The target is a transcriptional antiterminator from Xanthomonadaceae. Its site combines an acidic helix near the N-terminus, neighbouring strand and loop residues, and the C-terminal tail.

Target sequence: MSRPYVPINCEFHDVLETVAVQRRTVPMVIEEDGSEHALHARIVDITAHDGVETMRLDDGRIVRLDAIVSVDGVHRDAFPPTCEISSL

The binder is an antibody Fv with the starting sequence: VH: EVQLVQSGAEVKKPGESLKISCKGSGYTFKYDRVGWVRQMPGKGLEWMGIINPYIGFTRYSPSFQGQVTISADKSISTAYLQWSSLKASDTAMYYCARNDYDEETGKLTSYWGQGTLVTVSS VL: QSVLTQPPSVSGAPGQRVTISCTGSSSNIGAGNSVHWYQQLPGTAPKLLIYGNNKRPSGVPDRFSGSKSGTSASLAITGLQSEDEADYYCQSRDSSLRTSVFGGGTKLTVL

A model of the two together, with the target as the first chain:
Amino acid sequence: MSRPYVPINCEFHDVLETVAVQRRTVPMVIEEDGSEHALHARIVDITAHDGVETMRLDDGRIVRLDAIVSVDGVHRDAFPPTCEISSL
Amino acid sequence: EVQLVQSGAEVKKPGESLKISCKGSGYTFKYDRVGWVRQMPGKGLEWMGIINPYIGFTRYSPSFQGQVTISADKSISTAYLQWSSLKASDTAMYYCARNDYDEETGKLTSYWGQGTLVTVSS
Amino acid sequence: QSVLTQPPSVSGAPGQRVTISCTGSSSNIGAGNSVHWYQQLPGTAPKLLIYGNNKRPSGVPDRFSGSKSGTSASLAITGLQSEDEADYYCQSRDSSLRTSVFGGGTKLTVL
Repeated sequence: MSRPYVPINCEFHDVLETVAVQRRTVPMVIEEDGSEHALHARIVDITAHDGVETMRLDDGRIVRLDAIVSVDGVHRDAFPPTCEISSL
Repeated sequence: EVQLVQSGAEVKKPGESLKISCKGSGYTFKYDRVGWVRQMPGKGLEWMGIINPYIGFTRYSPSFQGQVTISADKSISTAYLQWSSLKASDTAMYYCARNDYDEETGKLTSYWGQGTLVTVSS
Repeated sequence: QSVLTQPPSVSGAPGQRVTISCTGSSSNIGAGNSVHWYQQLPGTAPKLLIYGNNKRPSGVPDRFSGSKSGTSASLAITGLQSEDEADYYCQSRDSSLRTSVFGGGTKLTVL
């Protein structure tokens, strides 16, 4: 019963890439099974498979990018719903 | 009124360096990516790369990685495209562009600079 | 070649309908990424024509429309006019490359 993947906004994607490159352990909130979960983790990698973008955390979790509520205090919903709108 | 104004046309020789600019004005948008697009004479549009100067993010098309440098000075709302050693094959029109999304109306506006023609010849 | 494939040219008579295809893959259009379309009149900078697959910016007449299905997108122009003679480019994001990509462009000729 997983929902279809919805690409995230490009500026929010930039935030994730920046945090990953900086190799920082940061506060984040993710959605799992209808519930929000706060944690501290480092983004190890960001990849895409069959159009679904995910991040891998240092604790081994694989998180869909559209399941992120916030990373490093930056909320996903502070941006328009899709990357394509702000993309060039 | 929102504008992207690019630096003027350049005539250069192979091996010379060059830095061209794209200055934004008239906007206070929360989405601040600036993209660079190359168009070789008689050819199509090629996406070169993008910069988000507020978070320090830059990404290049694989074809341009290591061939150019994209940078910005956010204090003067200016993005840059730079070559350390120009080749004749760098002869092209170069555009900067950005998209601006208005969440209240749901409308997107695309802003393009007027282009900077770079000619590299012996 | 281009990550997004467009026919090099299309033509039509005034008043007719033409379509321009944009074929991608599971890593771009098929990843759920939107398609934008740009019109470039001779000697001018590109102009946004369609964004978010099927939305028109202010000032673009409703005879221009876009659609997306699977890994492909299409631009349709009805009521073809001589001023529509231009180059047309599709654009999307490629999630594997994590870059934007343009189609190779389509020259529209009005007969």

All structures and effects on binding described here come from computation, not from experiment. Binder residues are labelled HC (heavy chain) or LC (light chain) and numbered sequentially along each chain, not by an antibody scheme; unlabelled residues belong to the target.

In the starting model, HC R33, HC R59, LC R93 and LC R98 form salt bridges with the acidic group of D14, E17 and E53. HC I55 and HC F57 lie against the helix, while the terminal L88 reaches between the two antibody chains. Each variant is built on and compared with the baseline, the best design so far.

Against the target, the HC Y101F + LC L97S variant is predicted to perform worse than the baseline. In CDR-H3, HC F101 keeps the tyrosine's contacts with P80 and I85, and position LC 97 in CDR-L3 has no lasting target contact with either side chain. The contacts do not explain the decline.

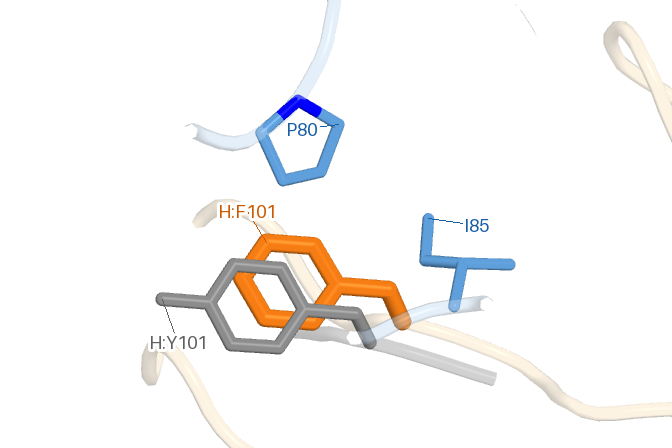
HC Y101F is shown beside P80 and I85, with the old side chain gray, the new one orange and the target residues blue. Here and below, any dashes link polar atoms that lie close in one sampled model; a bond that most other predictions lack is treated as absent in the text.

For the HC G35K + HC A97D variant, predicted binding deteriorates sharply. Originally, HC G35 in CDR-H1 grazes L88 and HC A97 at the base of CDR-H3 rests against it; the variant cannot be placed reliably on the target. Larger, charged side chains plausibly suit the space around this leucine poorly, though neither swap is tested alone.

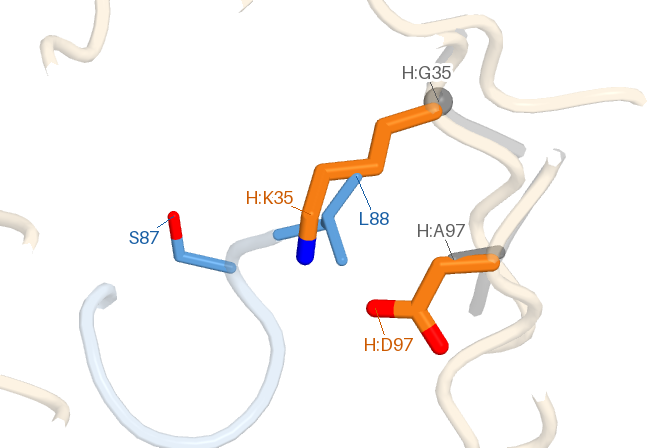
HC G35K + HC A97D is overlaid on the earlier design's pose, near S87 and L88.

The modelled affinity of HC Y31F + HC F57E is greatly diminished versus the baseline. HC Y31 in CDR-H1 normally meets E11 and P80, and HC F57 in CDR-H2 covers D14 and E17. No dependable binding geometry emerges after the swaps. Repulsion between the new glutamate and those acidic helix residues is a likely cause, but the lost tyrosine hydroxyl may also matter.

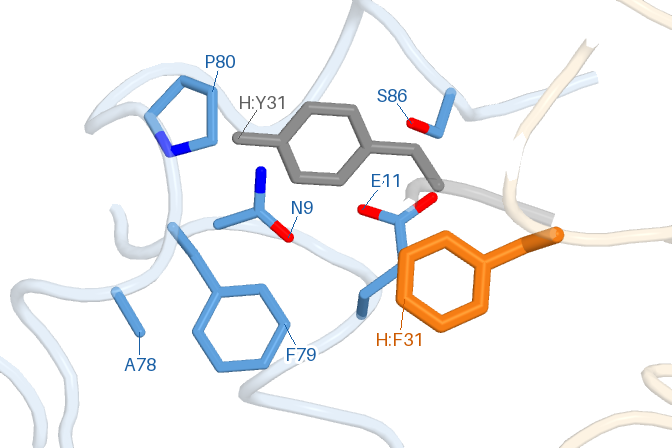
HC Y31F is shown with nearby residues including E11, F79 and P80.

Against the target, the HC Y31D + LC S34R variant is expected to perform on par with the baseline, and it is not carried forward. HC D31 gives up packing with E11 and P80 and puts a negative charge near E11. In CDR-L1, LC R34 brushes T82 as well as E84, which the serine already grazes. Elsewhere, HC N99 gains contacts with S86 and L88, while HC W47, HC L108 and LC H36 lose interactions with the tail. Either the ring at HC 31 is dispensable or other changes offset its loss.

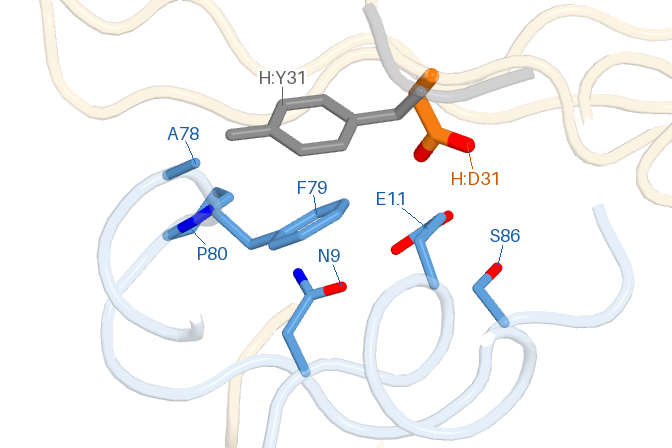
HC Y31D is shown among residues including N9, E11 and P80.

For the HC Y31V + LC R93I variant, computed binding falls steeply. LC R93 in CDR-L3 ordinarily hydrogen-bonds to H13, contacts C83 and pairs with E53, and the variant has no well-defined placement. Isoleucine can supply neither polar interaction. Since the preceding variant tolerates losing HC Y31, the arginine is the likelier source of the loss.

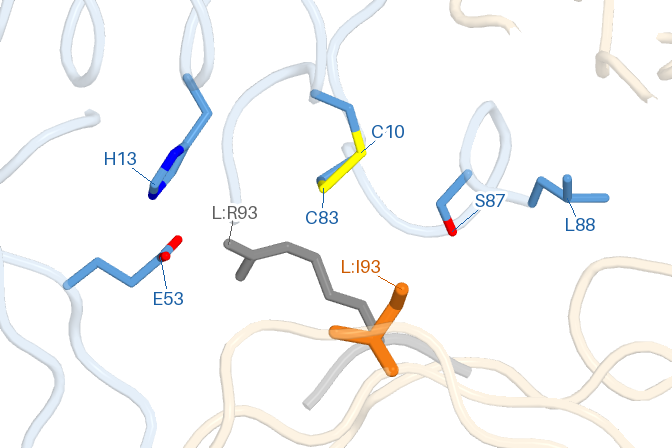
LC R93I is shown with residues including H13, E53 and C83.

The predicted affinity of HC F57M + LC G32A is far below that of the baseline. The swaps replace the ring over D14 and E17 with a flexible chain and enlarge a CDR-L1 glycine that lightly touches P7, leaving the complex unresolved. Loss of flat packing surface or strain in the loop could each be responsible.

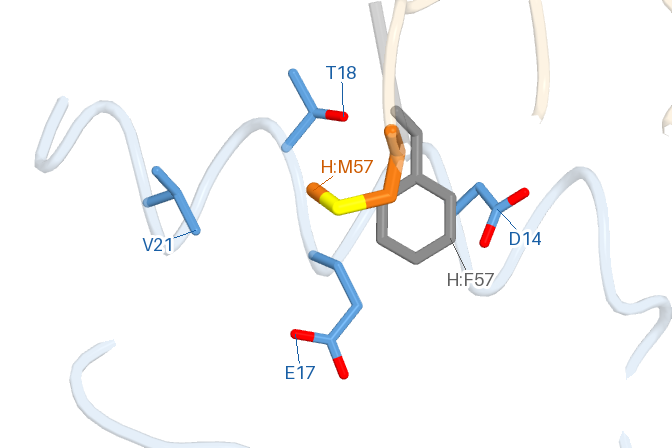
HC F57M is shown beside D14, E17, T18 and V21.

Against the target, the HC L108N variant is predicted to perform much worse than the baseline. The CDR-H3 leucine makes a hydrophobic contact with I85, and with asparagine the model settles on no trustworthy arrangement. In this background, a polar amide apparently cannot make up for the leucine.

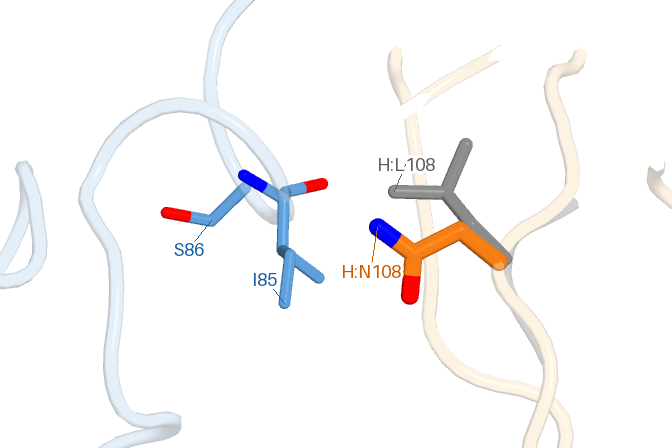
HC L108N is overlaid on the earlier design's pose, beside I85 and S86.

For the HC F57H variant, modelled binding deteriorates severely. The phenylalanine lies across D14 and E17, whereas the histidine variant cannot be positioned with confidence. This single swap shows that the position matters in its own right. Together with the glutamate and methionine variants, it suggests that this helix surface prefers a large nonpolar ring.

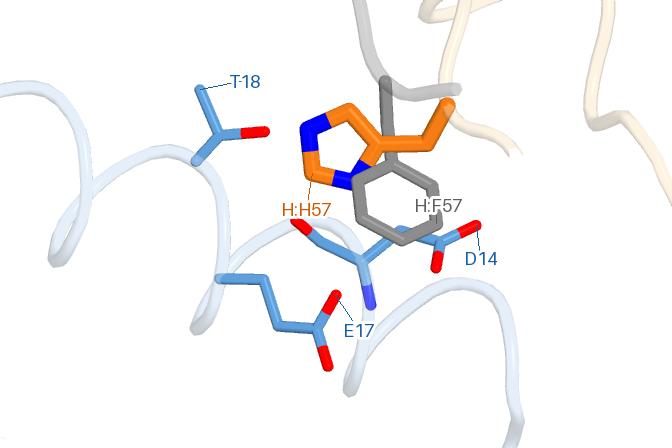
HC F57H is shown beside D14, E17 and T18.

The computed affinity of HC Y101F + LC R93Y is greatly reduced from the baseline. The original residues contact P80 and I85, and H13, E53 and C83, respectively; the new complex is too uncertain to assign contacts. Tyrosine, like isoleucine, lacks the charge to pair with E53, which may explain much of the loss, although HC Y101F could contribute.

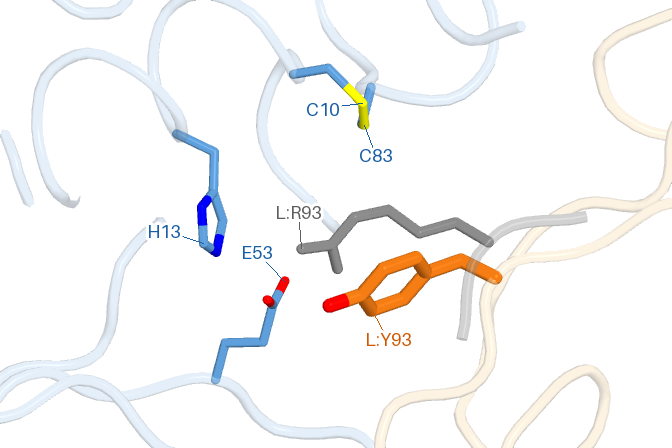
LC R93Y is overlaid on the earlier design's pose, near C10, H13, E53 and C83.

Against the target, the HC I55L variant is predicted to perform better than the baseline. This CDR-H2 position contacts D14 and V15 both before and after the swap. HC Y31 gains a contact with V15, while LC H36 loses its packing with E84 and LC Q91 its packing with L88. Moving the side-chain branch away from the backbone preserves hydrophobicity and may let the loops fit the helix more comfortably. HC I55L is carried forward as the new baseline.

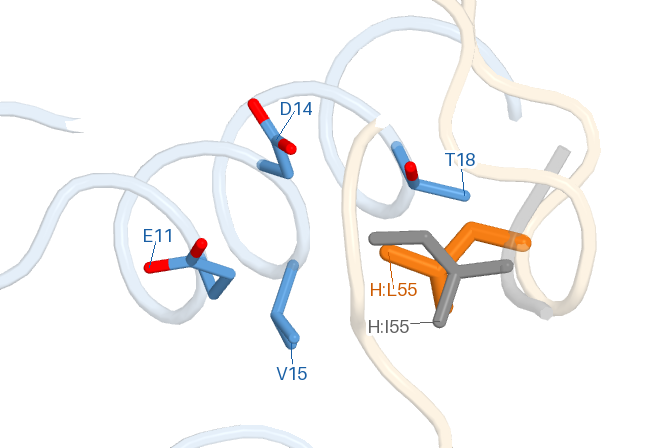
HC I55L is shown with E11, D14, V15 and T18.

For the HC R59F variant, binding is expected to weaken drastically. The CDR-H2 arginine forms a salt bridge with E17, which phenylalanine cannot do, and the variant finds no reliable orientation. Although a ring suits nearby HC 57, this position appears to need the complementary charge.

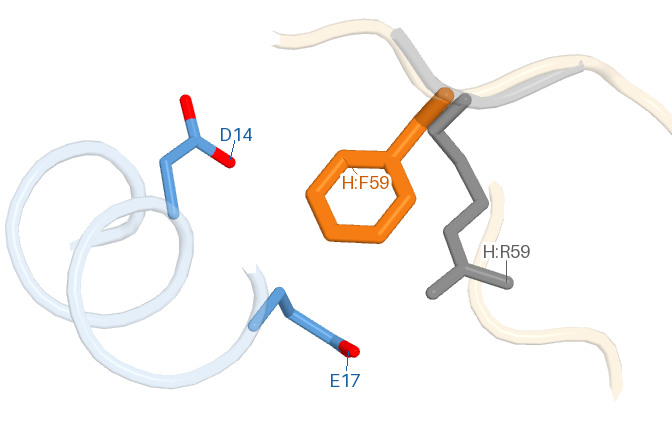
HC R59F is overlaid on the earlier design's pose, beside D14 and E17.

The predicted affinity of HC F29S + HC L108N is improved over the baseline. HC N108 retains the leucine's contact with I85 and adds hydrogen bonds to the backbone and side chain of S86. Position HC 29 in CDR-H1 has no persistent target contact before or after. New packing also appears between HC N52 and D14, HC L55 and T18, and HC N99 and S86.

The same asparagine is strongly unfavorable alone in the starting design, so its effect seems to depend on HC F29S, HC I55L or both. The smaller HC S29 may let the loops rearrange, but neither new swap can be credited separately. Both join HC I55L in the baseline.

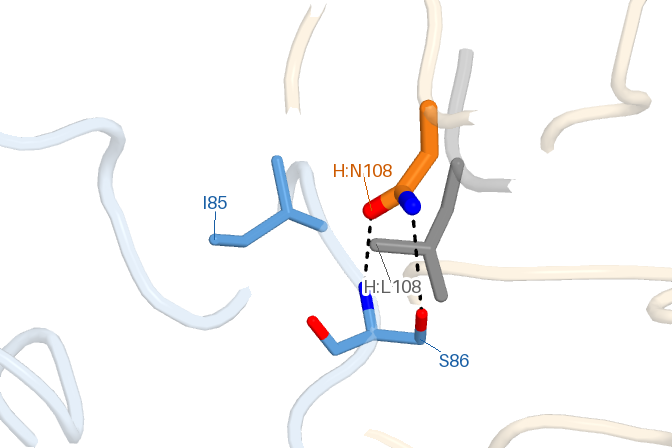
HC L108N is shown beside I85 and S86.

Against the target, the LC R98H variant is computed to perform far worse than the baseline. In CDR-L3, the arginine pairs with E17 and hydrogen-bonds to the backbone of I46; with histidine, the binding mode is undetermined. The shorter, mostly neutral side chain probably cannot link helix and strand in the same way.

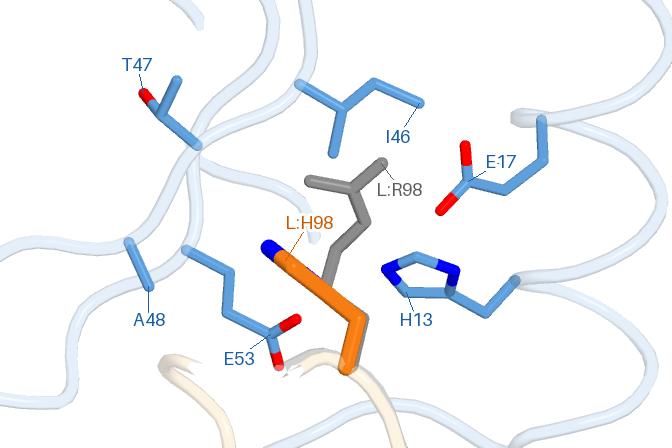
LC R98H is overlaid on the earlier design's pose, among residues including H13, E17 and I46.

For the HC R33K + LC S96F variant, predicted binding drops sharply. In the baseline, HC R33 in CDR-H1 contacts C10, pairs with D14 and hydrogen-bonds to the L88 backbone, while LC S96 in CDR-L3 just reaches A48. The variant yields no credible complex. Lysine keeps the charge but lacks arginine's broad hydrogen-bonding group, and phenylalanine may crowd A48; either could account for the result.

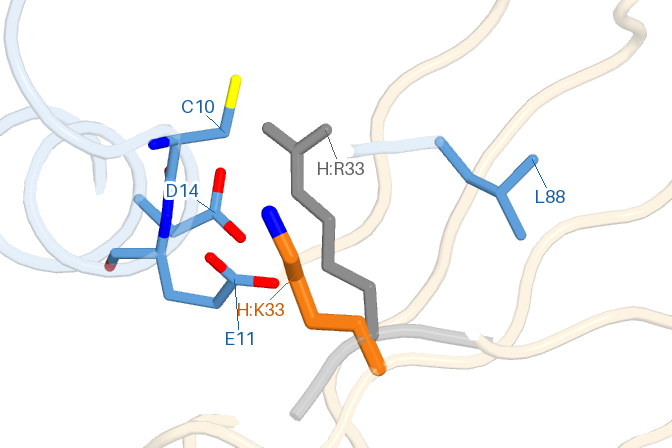
HC R33K is shown with C10, E11, D14 and L88.

The modelled affinity of HC Y101F + LC N33E is diminished versus the baseline. Here HC F101 no longer holds the contacts with P80 and I85. LC E33 in CDR-L1 keeps the asparagine's contact with P7 but brings a negative charge near E53. The packing of HC N52 with D14 and of HC L55 with T18 also disappears. Charge repulsion and a looser hold on the tail are both plausible contributors.

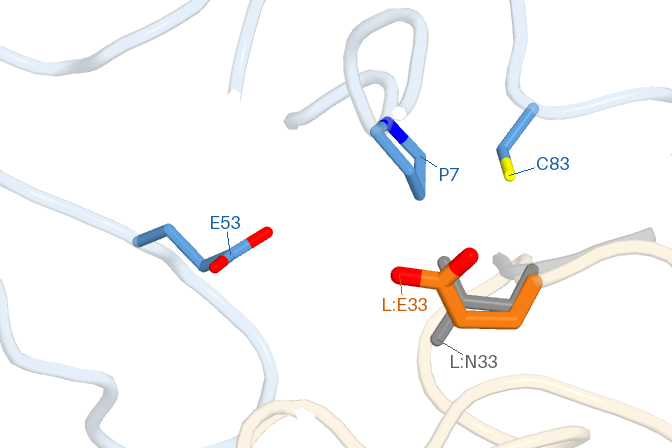
LC N33E is shown beside P7, E53 and C83.

Against the target, the HC N99W variant is expected to perform far worse than the baseline. The CDR-H3 asparagine hydrogen-bonds to S86 and nestles against S86 and L88. Tryptophan contacts I85 and S86 but loses the hydrogen bond and the L88 contact. HC Y101 also separates from I85, and HC N52 and HC L55 lose packing with D14 and T18, respectively. The bulky ring probably disturbs how the tail is seated, with effects that reach the helix.

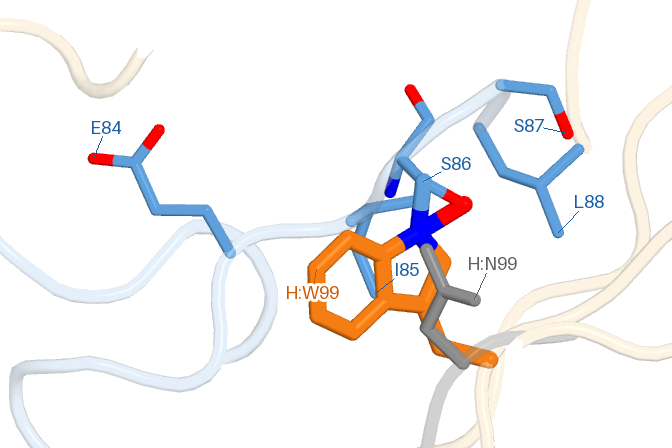
HC N99W is shown with the tail residues E84 through L88.

The best design overall is HC F29S + HC I55L + HC L108N, which is predicted to bind far better than the starting Fv and has a confidently modelled interface.

Final sequence: VH: EVQLVQSGAEVKKPGESLKISCKGSGYTSKYDRVGWVRQMPGKGLEWMGIINPYLGFTRYSPSFQGQVTISADKSISTAYLQWSSLKASDTAMYYCARNDYDEETGKNTSYWGQGTLVTVSS VL: QSVLTQPPSVSGAPGQRVTISCTGSSSNIGAGNSVHWYQQLPGTAPKLLIYGNNKRPSGVPDRFSGSKSGTSASLAITGLQSEDEADYYCQSRDSSLRTSVFGGGTKLTVL

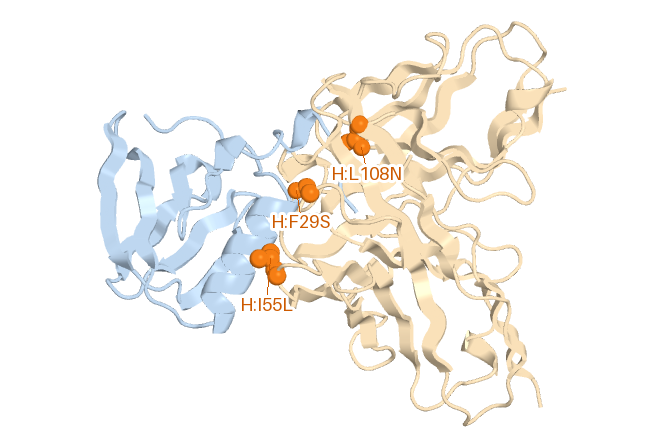
The whole final complex is shown with the target pale blue, the binder pale orange and the side chains that differ from the start as orange spheres.

The predictions favor a binder that meets the target's acidic residues with arginines: HC R33 at D14, HC R59 and LC R98 at E17, and LC R93 at E53. Single swaps support this at HC 59 and LC 98, whereas the evidence at HC 33 and LC 93 comes from paired swaps. Along the helix, the models prefer nonpolar packing from phenylalanine at HC 57 and leucine at HC 55, while HC 31 appears more tolerant. At the tail, they favor compact amides that hydrogen-bond to S86, namely HC N99 and HC N108, the latter only in the design that also carries HC S29 and HC L55. Tyrosine is the safer choice at HC 101, although phenylalanine is never tested there alone.

The predictions argue against replacing these arginines or the HC 57 ring, and against a bulky side chain at HC 99. Less directly, they also disfavor charged swaps at HC 35 and HC 97 beside L88, and new acidic side chains near D14, E17 or E53.